The target is an HTH-like domain-containing protein from Bacillota, and the sequence used may be just one domain of it. The site lies mostly on helices, along with the N-terminus, and mixes hydrophobic side chains with polar and charged ones.

Target sequence: MTEYQLAMILKDMYQKGEVCREQTTMIHLFGIKYSSSIRDYGLSIKKILEYAQLPESYKTEINKGMKLSKYVVAK

The binder is a 120-residue nanobody, numbered sequentially rather than by an antibody scheme, that starts as: QVQLQESGGGLVQAGGSLRLSCAASGSSSILLVMGWYRQAPGKQRELVAHSASDGNTNYADSVKGRFTISRDNAKNTVYLQMNSLKPEDTAVYYCNALEYNDYTLAENYWGQGTQVTVSS

This is the structural model for those sequences.
């Protein structure tokens, strides 16, 4: 997995979340589902957000999802 | 199971052009990203270009202005037009596809590779 590939996943999840007013929920879900890919490959959250054309301020929300991944799995 | 079939590789003189194709079959989900990587002998596999299903593209700096990626979403096929080829472009070129759906982790699939050789 690369930053670009994860960014395209994040972009798709975010856009689907916009339809339902769940954009932040989708960012958290992304962090839960792809935390291992981000940590194990040393990927840059900043580059993921840049490629996804999303604000760098969402780094905090991705980090929250990644922390949750210790305790939950996505269905 | 996604299967990727590459074609269009071969031998070409420096300054020449080639067009690579990669057709994907067996996908029940969206191929969110398709792209090309290359590996020269003794080197690590490197990105050449990506194309996302929404039309977004990304290129390695070394190929910008010379290579063009395009895709036909209806055929699940990605193309790489390679112009102004240099001996440094000599490598095995691998097709890559990212399968994604809402219920599973995204998965990468790789082609078997096609040899591109650029002679001086």
């Amino acid at each position: 997995m690369t930053e670009y590939q994860l960014a395209m996943i994040l972009k798709d999840m975010y856009q689907k979340g916009e339809v339902c007013r769940e954009q932040t929920t989708m960012i958290h879900l992304f962090g839960i589902k792809y935390s291992s890919s981000i940590r194990d490959y040393g990927l840059s959250i900043k580059k993921i957000l840049e490629y996804a054309q999303l604000p760098e301020s969402y780094k905090t929300e991705i980090n929250k999802g990644m922390k949750l991944s210790k305790y939950v799995v996505a269905k | 199971q996604v299967q990727l079939q590459e074609s269009g590789g071969g031998l070409v003189q420096a300054g020449g052009s080639l067009r690579l194709s990669c057709a994907a079959s067996g996908s029940s989900s969206i191929l969110l990203v398709m792209g090309w990587y290359r590996q020269a002998p003794g080197k690590q596999r490197e990105l050449v270009a990506h194309s996302a299903s929404d039309g977004n593209t990304n290129y390695a700096d070394s190929v910008k202005g010379r290579f063009t990626i395009s895709r036909d979403n209806a055929k699940n096929t990605v193309y790489l037009q390679m112009n102004s080829l240099k001996p440094e472009d000599t490598a095995v070129y691998y097709c890559n596809a990212l399968e994604y759906n809402d219920y599973t982790l995204a998965e990468n699939y790789w082609g078997q590779g096609t040899q591109v050789t650029v002679s001086s």

All structures and binding outcomes here are predictions, with no experiment behind them. At the start, the binder's CDR1 and CDR2 cover target Tyr4 and Met8, while CDR3 runs across target Gln5, Ile9 and Tyr34.

Bottom line on Ala106→Ile: improved predicted binding over the starting design. In CDR3, Ala106 rests on target Ile9 and makes a backbone hydrogen bond to target Tyr34, whereas isoleucine holds no stable contact. The benefit probably comes from the loop resettling. Binder Tyr103 gains target Met13, Lys16 and Tyr34, and binder Asp102 leaves the like-charged target Asp12, at the cost of its salt bridge to target Lys16. The edit is kept.

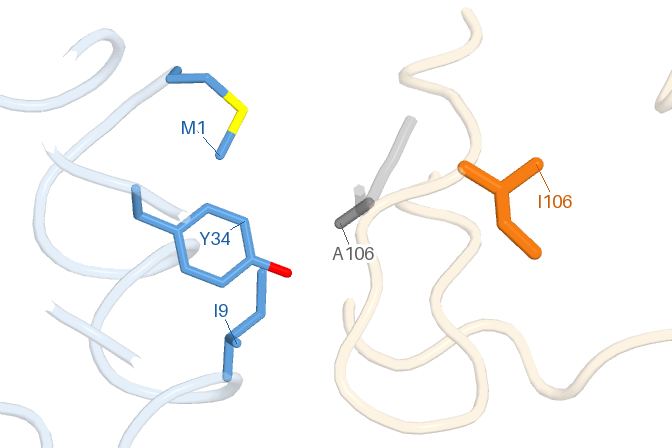
Ala106→Ile near target Met1, Ile9 and Tyr34, with the old side chain gray, the new one orange and target residues blue. Dashes in these pictures mark polar contacts in a single prediction; only those that persist from model to model count as bonds in the text.

For the mutant carrying Thr57→Gly/Tyr100→Leu, predicted association is strongly disfavored relative to the best design so far. Leucine still lies against target Ile9 and Asp12 but lacks the hydroxyl to hydrogen bond with Asp12. Glycine gives up a faint touch on target Tyr4 and may loosen CDR2, where binder Asn56 loses contacts. Either edit could be responsible.

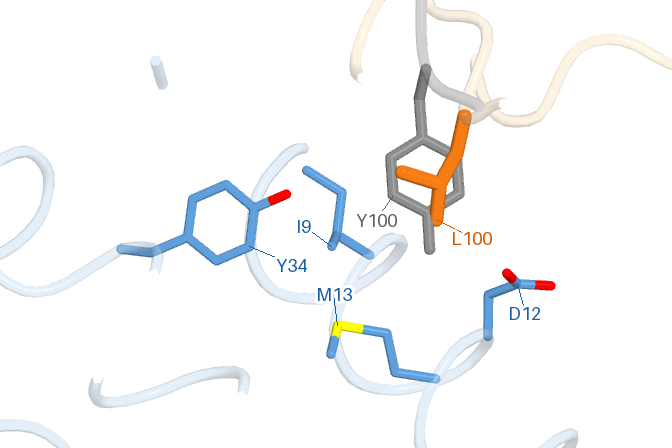
Tyr100→Leu with target Ile9, Asp12, Met13 and Tyr34.

When Thr104→Val is applied, binding should weaken. The CDR3 threonine hydrogen bonds to target Lys33, while valine, similar in shape but without a hydroxyl, only grazes target Lys33 and Tyr34. The missing polar bond is the likely cause.

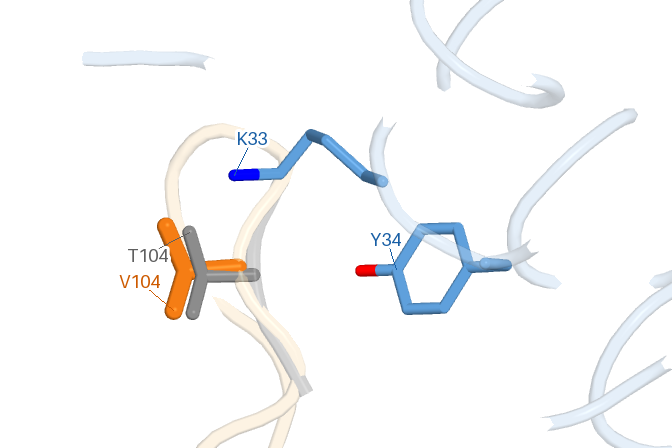
Thr104→Val with target Lys33 and Tyr34.

The Tyr103→Ile/Leu105→Met mutant underperforms the best design so far in modelled binding. Of target Met13, Lys16 and Met26, which the tyrosine covers, isoleucine retains only Met13, and its backbone bond moves from target Tyr34 to Lys33. The flexible methionine loses leucine's hold on target Met1 and Tyr34, and binder Thr104 no longer bonds to target Lys33. This stretch of CDR3 seems less well anchored.

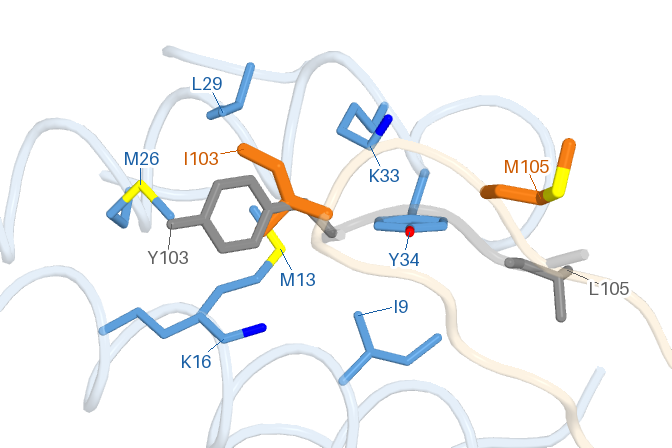
Tyr103→Ile/Leu105→Met with target Met13, Lys16, Met26, Lys33 and Tyr34.

Incorporating Leu32→Trp/Tyr100→Phe is predicted to reduce affinity sharply, and the mutant has no reliable bound arrangement. Leu32 of CDR1 normally sits against target Met8 and Ile9, where tryptophan may be too large. Phenylalanine removes the hydroxyl available to target Asp12. The two effects cannot be separated.

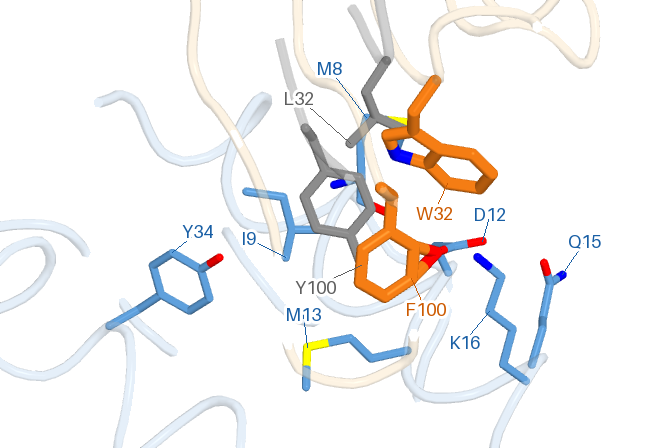
Leu32→Trp/Tyr100→Phe with target Met8, Ile9, Asp12 and Met13.

Bottom line on His50→Trp/Tyr103→Trp: much poorer predicted binding. Trp103 extends the tyrosine's contacts to target Leu29 and Lys33. In CDR2, however, Trp50 lies on target Met8 instead of Tyr4, while binder Leu32 and Ala52 lose Met8 and binder Val33 loses Tyr4. Added bulk may be disturbing that close fit by more than the new contacts repay.

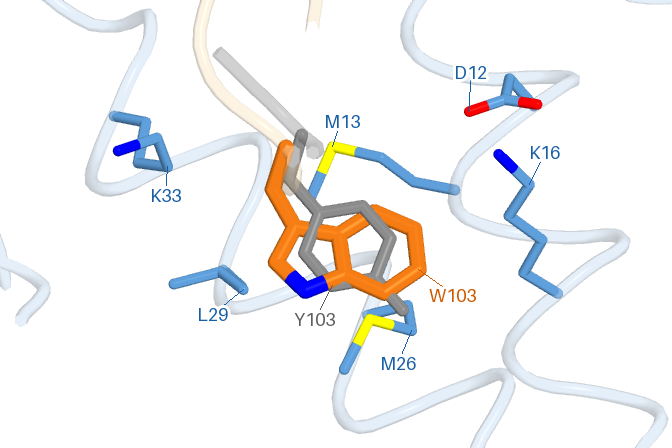
Tyr103→Trp with target Met13, Lys16, Met26, Leu29 and Lys33.

With Tyr103→Ser/Leu105→Ile, computed association is disfavored relative to the best design so far. Serine adds hydrogen bonding to target Lys33 but cannot reach target Lys16 or Met26. Isoleucine preserves leucine's contacts and adds target Ile9. Losing the ring's broad coverage is a plausible cost, though it is not tested alone.

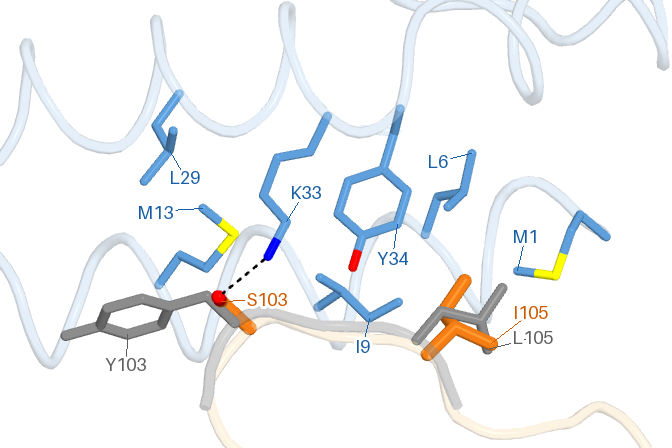
Tyr103→Ser/Leu105→Ile with target Met1, Ile9, Met13, Lys33 and Tyr34.

When His50→Ser/Asn96→His/Asn108→Tyr is applied, binding should weaken greatly. No dependable complex emerges, so only the old contacts offer clues. Serine removes the ring lying on target Tyr4, histidine replaces an amide that hydrogen bonds to target Gln5, and tyrosine adds bulk where Asn108 just brushes target Met1 and Gln5.

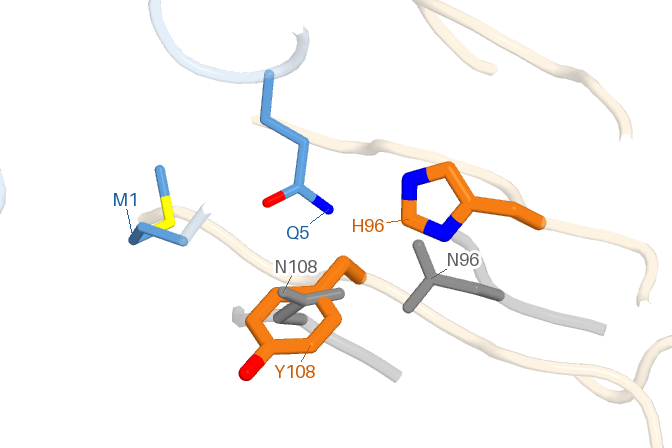
Asn96→His and Asn108→Tyr with target Met1 and Gln5.

The Thr57→Tyr/Leu98→Gly mutant falls far short of the best design so far in predicted binding, and its placement on the target is uncertain. Thr57 is peripheral, but Leu98 in CDR3 fills the space among target Met1, Gln5 and Ile9. Glycine would leave a cavity and a floppier loop, making it the likelier culprit.

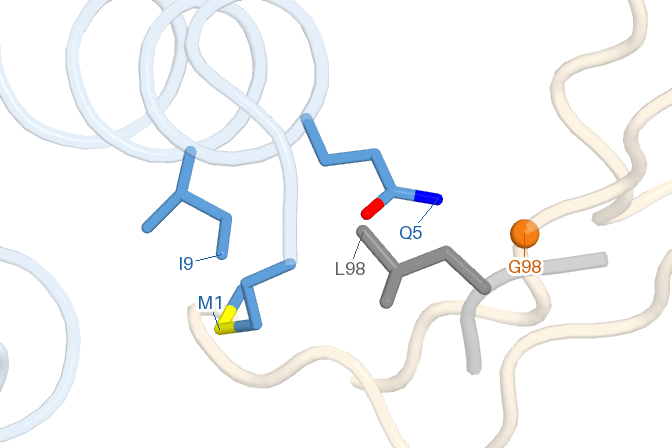
Leu98→Gly with target Met1, Gln5 and Ile9.

Incorporating Ala52→Tyr/Asn108→Ser is expected to cut affinity steeply, again without a trustworthy complex. The small Ala52 of CDR2 sits directly against target Met8, where a tyrosine ring may not fit. Serine shortens a side chain already only just within reach of target Met1 and Gln5.

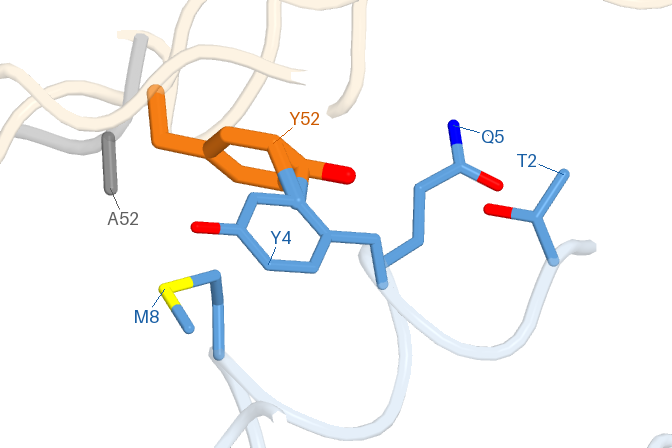
Ala52→Tyr with target Thr2, Tyr4, Gln5 and Met8.

Bottom line on Asn56→Asp/Asn58→His/Asn108→Gln: improved predicted binding. Asp56 retains a hydrogen bond to target Tyr4, though not the asparagine's backbone bond or its packing on target Tyr4 and Met8. His58 stays on Tyr4 and also meets target Tyr51, while the longer Gln108 now hydrogen bonds to target Gln5. Extra reach at 58 and 108 may explain the gain, and all three edits carry forward together.

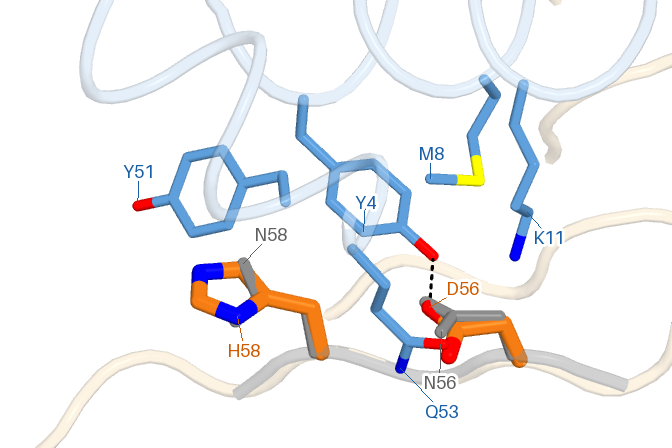
Asn56→Asp and Asn58→His with target Tyr4, Met8 and Tyr51.

For the binder carrying Leu98→Phe, modelled association is disfavored relative to the best design so far. The ring touches the same target Met1, Gln5 and Ile9 as leucine, but binder Leu105 loses its packing on target Met1 and Tyr34. In this loop context, the larger side chain may displace its neighbor.

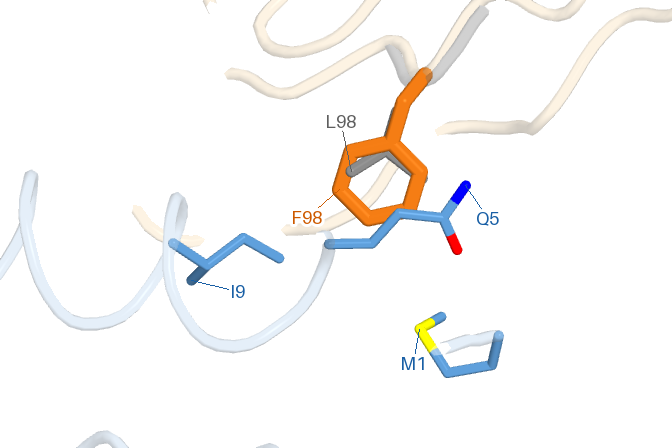
Leu98→Phe with target Met1, Gln5 and Ile9.

When His58→Phe/Leu105→Ile/Gln108→Ser is applied, binding should weaken considerably. Phe58 still lies on target Tyr4 and Tyr51, and Ile105 again adds target Ile9 to leucine's contacts. The clearest loss is the bond to target Gln5, which serine seems too short to make, although the other edits may contribute.

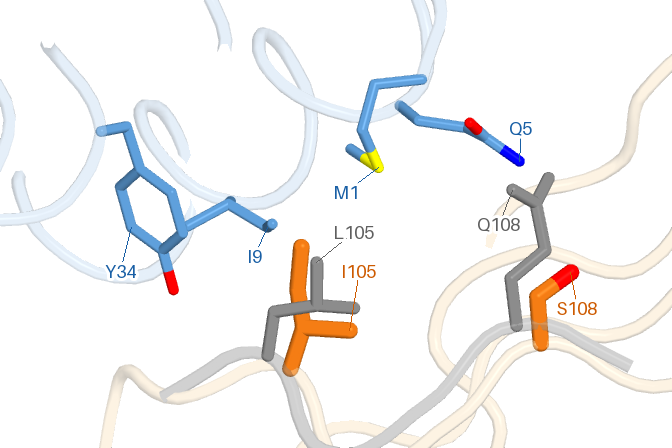
Leu105→Ile and Gln108→Ser with target Met1, Gln5, Ile9 and Tyr34.

The Ala52→Tyr/Asp56→Gln/Leu98→Phe mutant badly underperforms the best design so far in computed binding and yields no credible complex. Gln56 alters a hydrogen-bond partner of target Tyr4, and Phe98 is already unfavorable alone. Both mutants with Tyr52 lack a reliable placement, which suggests crowding at target Met8 without proving it.

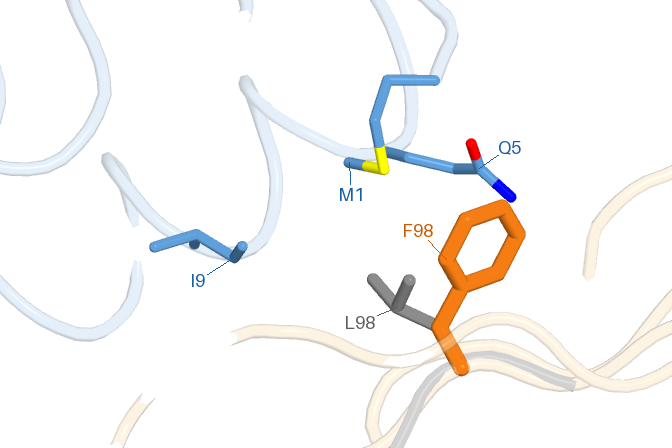
Leu98→Phe laid onto the earlier design's pose, with target Met1, Gln5 and Ile9.

Incorporating Leu98→Phe/Glu99→Asp is predicted to boost affinity. Phe98 sits on target Gln5 and Ile9, leaving Met1, and neither acidic residue at 99 engages the target steadily. The interface shifts: binder framework residue Tyr37 hydrogen bonds to target Gln5, binder His50 bonds to target Thr2, and binder Ala52 meets target Tyr4. Meanwhile binder Tyr103 releases target Met13, Lys16 and Met26. Since Phe98 alone is unfavorable, Asp99 makes the difference here, perhaps by reshaping CDR3. Both edits are kept.

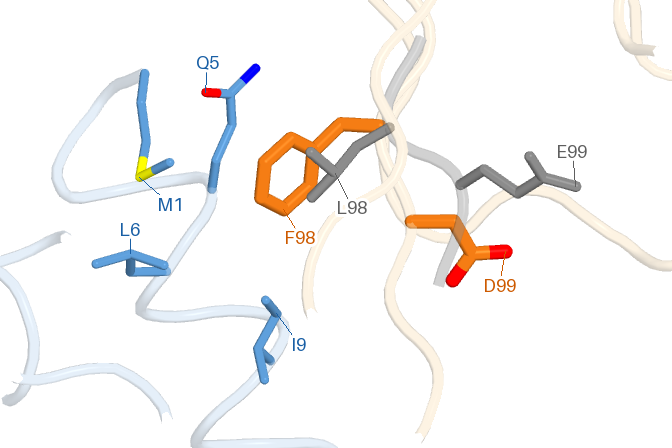
Leu98→Phe/Glu99→Asp with target Met1, Gln5, Leu6 and Ile9.

Bottom line on Asp56→Thr: far poorer predicted binding. Threonine still hydrogen bonds to target Tyr4 and even adds a backbone bond, so its own contacts do not explain the drop. Elsewhere, binder His50 loses its bond to target Thr2 and binder Asn96 its bond to target Gln5. The branched side chain may shift how the binder sits.

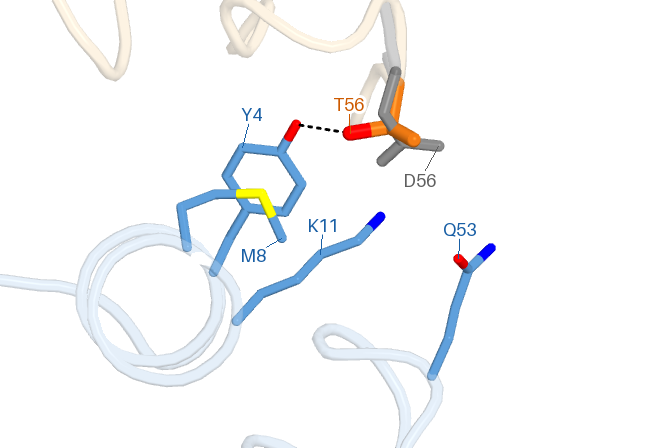
Asp56→Thr with target Tyr4, Met8, Lys11 and Gln53.

For the Ala52→Val mutant, predicted association is on par with the best design so far. Valine stays on target Met8 but leaves Tyr4. The binder's bonds from Tyr37 to target Gln5 and from His50 to target Thr2 give way to bonds from His50 to target Tyr4 and from Asp54 to target Gln15. The trade appears even, and alanine stays.

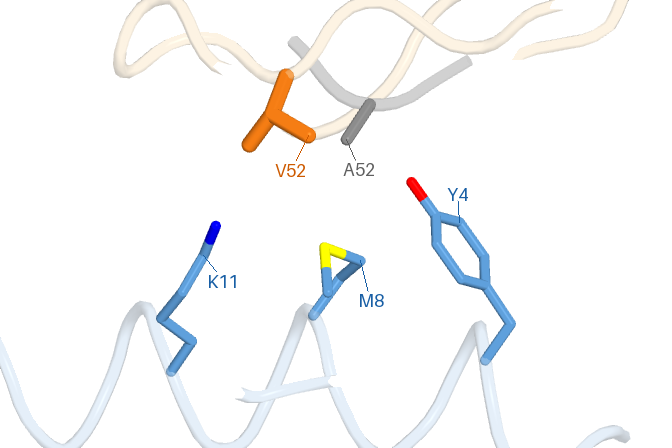
Ala52→Val with target Tyr4, Met8 and Lys11.

When Asp54→Thr/Thr57→Ser/Leu105→Tyr is applied, binding should remain about the same. Thr54 forfeits the salt bridge to target Lys11, Ser57 skims target Tyr4 as threonine does, and Tyr105 reproduces leucine's contacts with target Lys33 and Tyr34. The salt bridge may be worth little, or another edit may offset its loss. These edits are not kept.

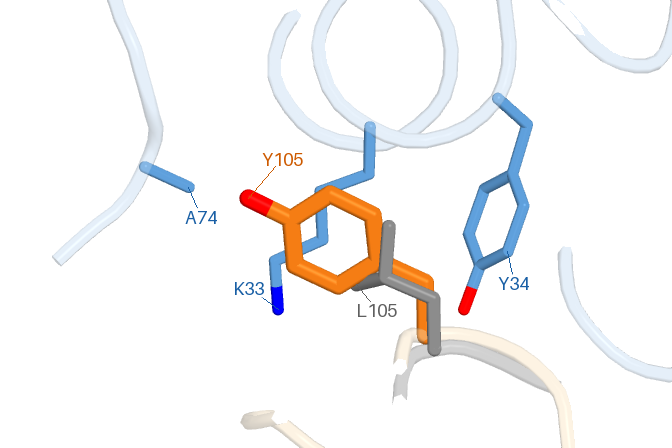
Leu105→Tyr with target Lys33, Tyr34 and Ala74.

The best design overall carries Asn56→Asp/Asn58→His/Leu98→Phe/Glu99→Asp/Ala106→Ile/Asn108→Gln. It is predicted to bind far better than the start, with a confidently modelled interface in which Ile106 now rests on target Met1 and Tyr34.

Final sequence: QVQLQESGGGLVQAGGSLRLSCAASGSSSILLVMGWYRQAPGKQRELVAHSASDGDTHYADSVKGRFTISRDNAKNTVYLQMNSLKPEDTAVYYCNAFDYNDYTLIEQYWGQGTQVTVSS

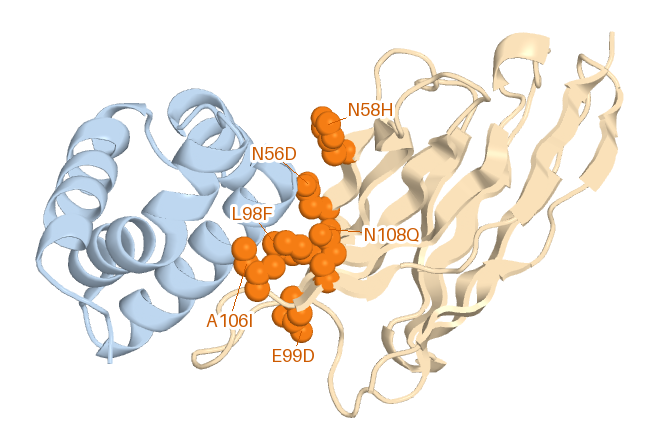
The whole final complex, with the target pale blue, the binder pale orange and side chains that differ from the start as orange spheres.

Against this target, the predictions favor a close fit over Tyr4, Met8 and Ile9. On the binder, that means aliphatic Leu32 and Val33, histidines at 50 and 58, a small alanine or valine at 52, and a substantial hydrophobic residue at 98, with phenylalanine favored only alongside Asp99. Isoleucine is preferred to alanine at 106, and leucine or apparently tyrosine serves at 105 against target Tyr34.

The favored polar pairings are binder Tyr37, Asn96 and Gln108 with target Gln5, binder Asp56 with target Tyr4, and binder Tyr100 with target Asp12. The models argue against threonine at 56 and valine at 104. On the less certain evidence of combined edits, they also disfavor large rings at 32, 50 and 52, glycine at 98, serine at 108 and removing the hydroxyl at 100.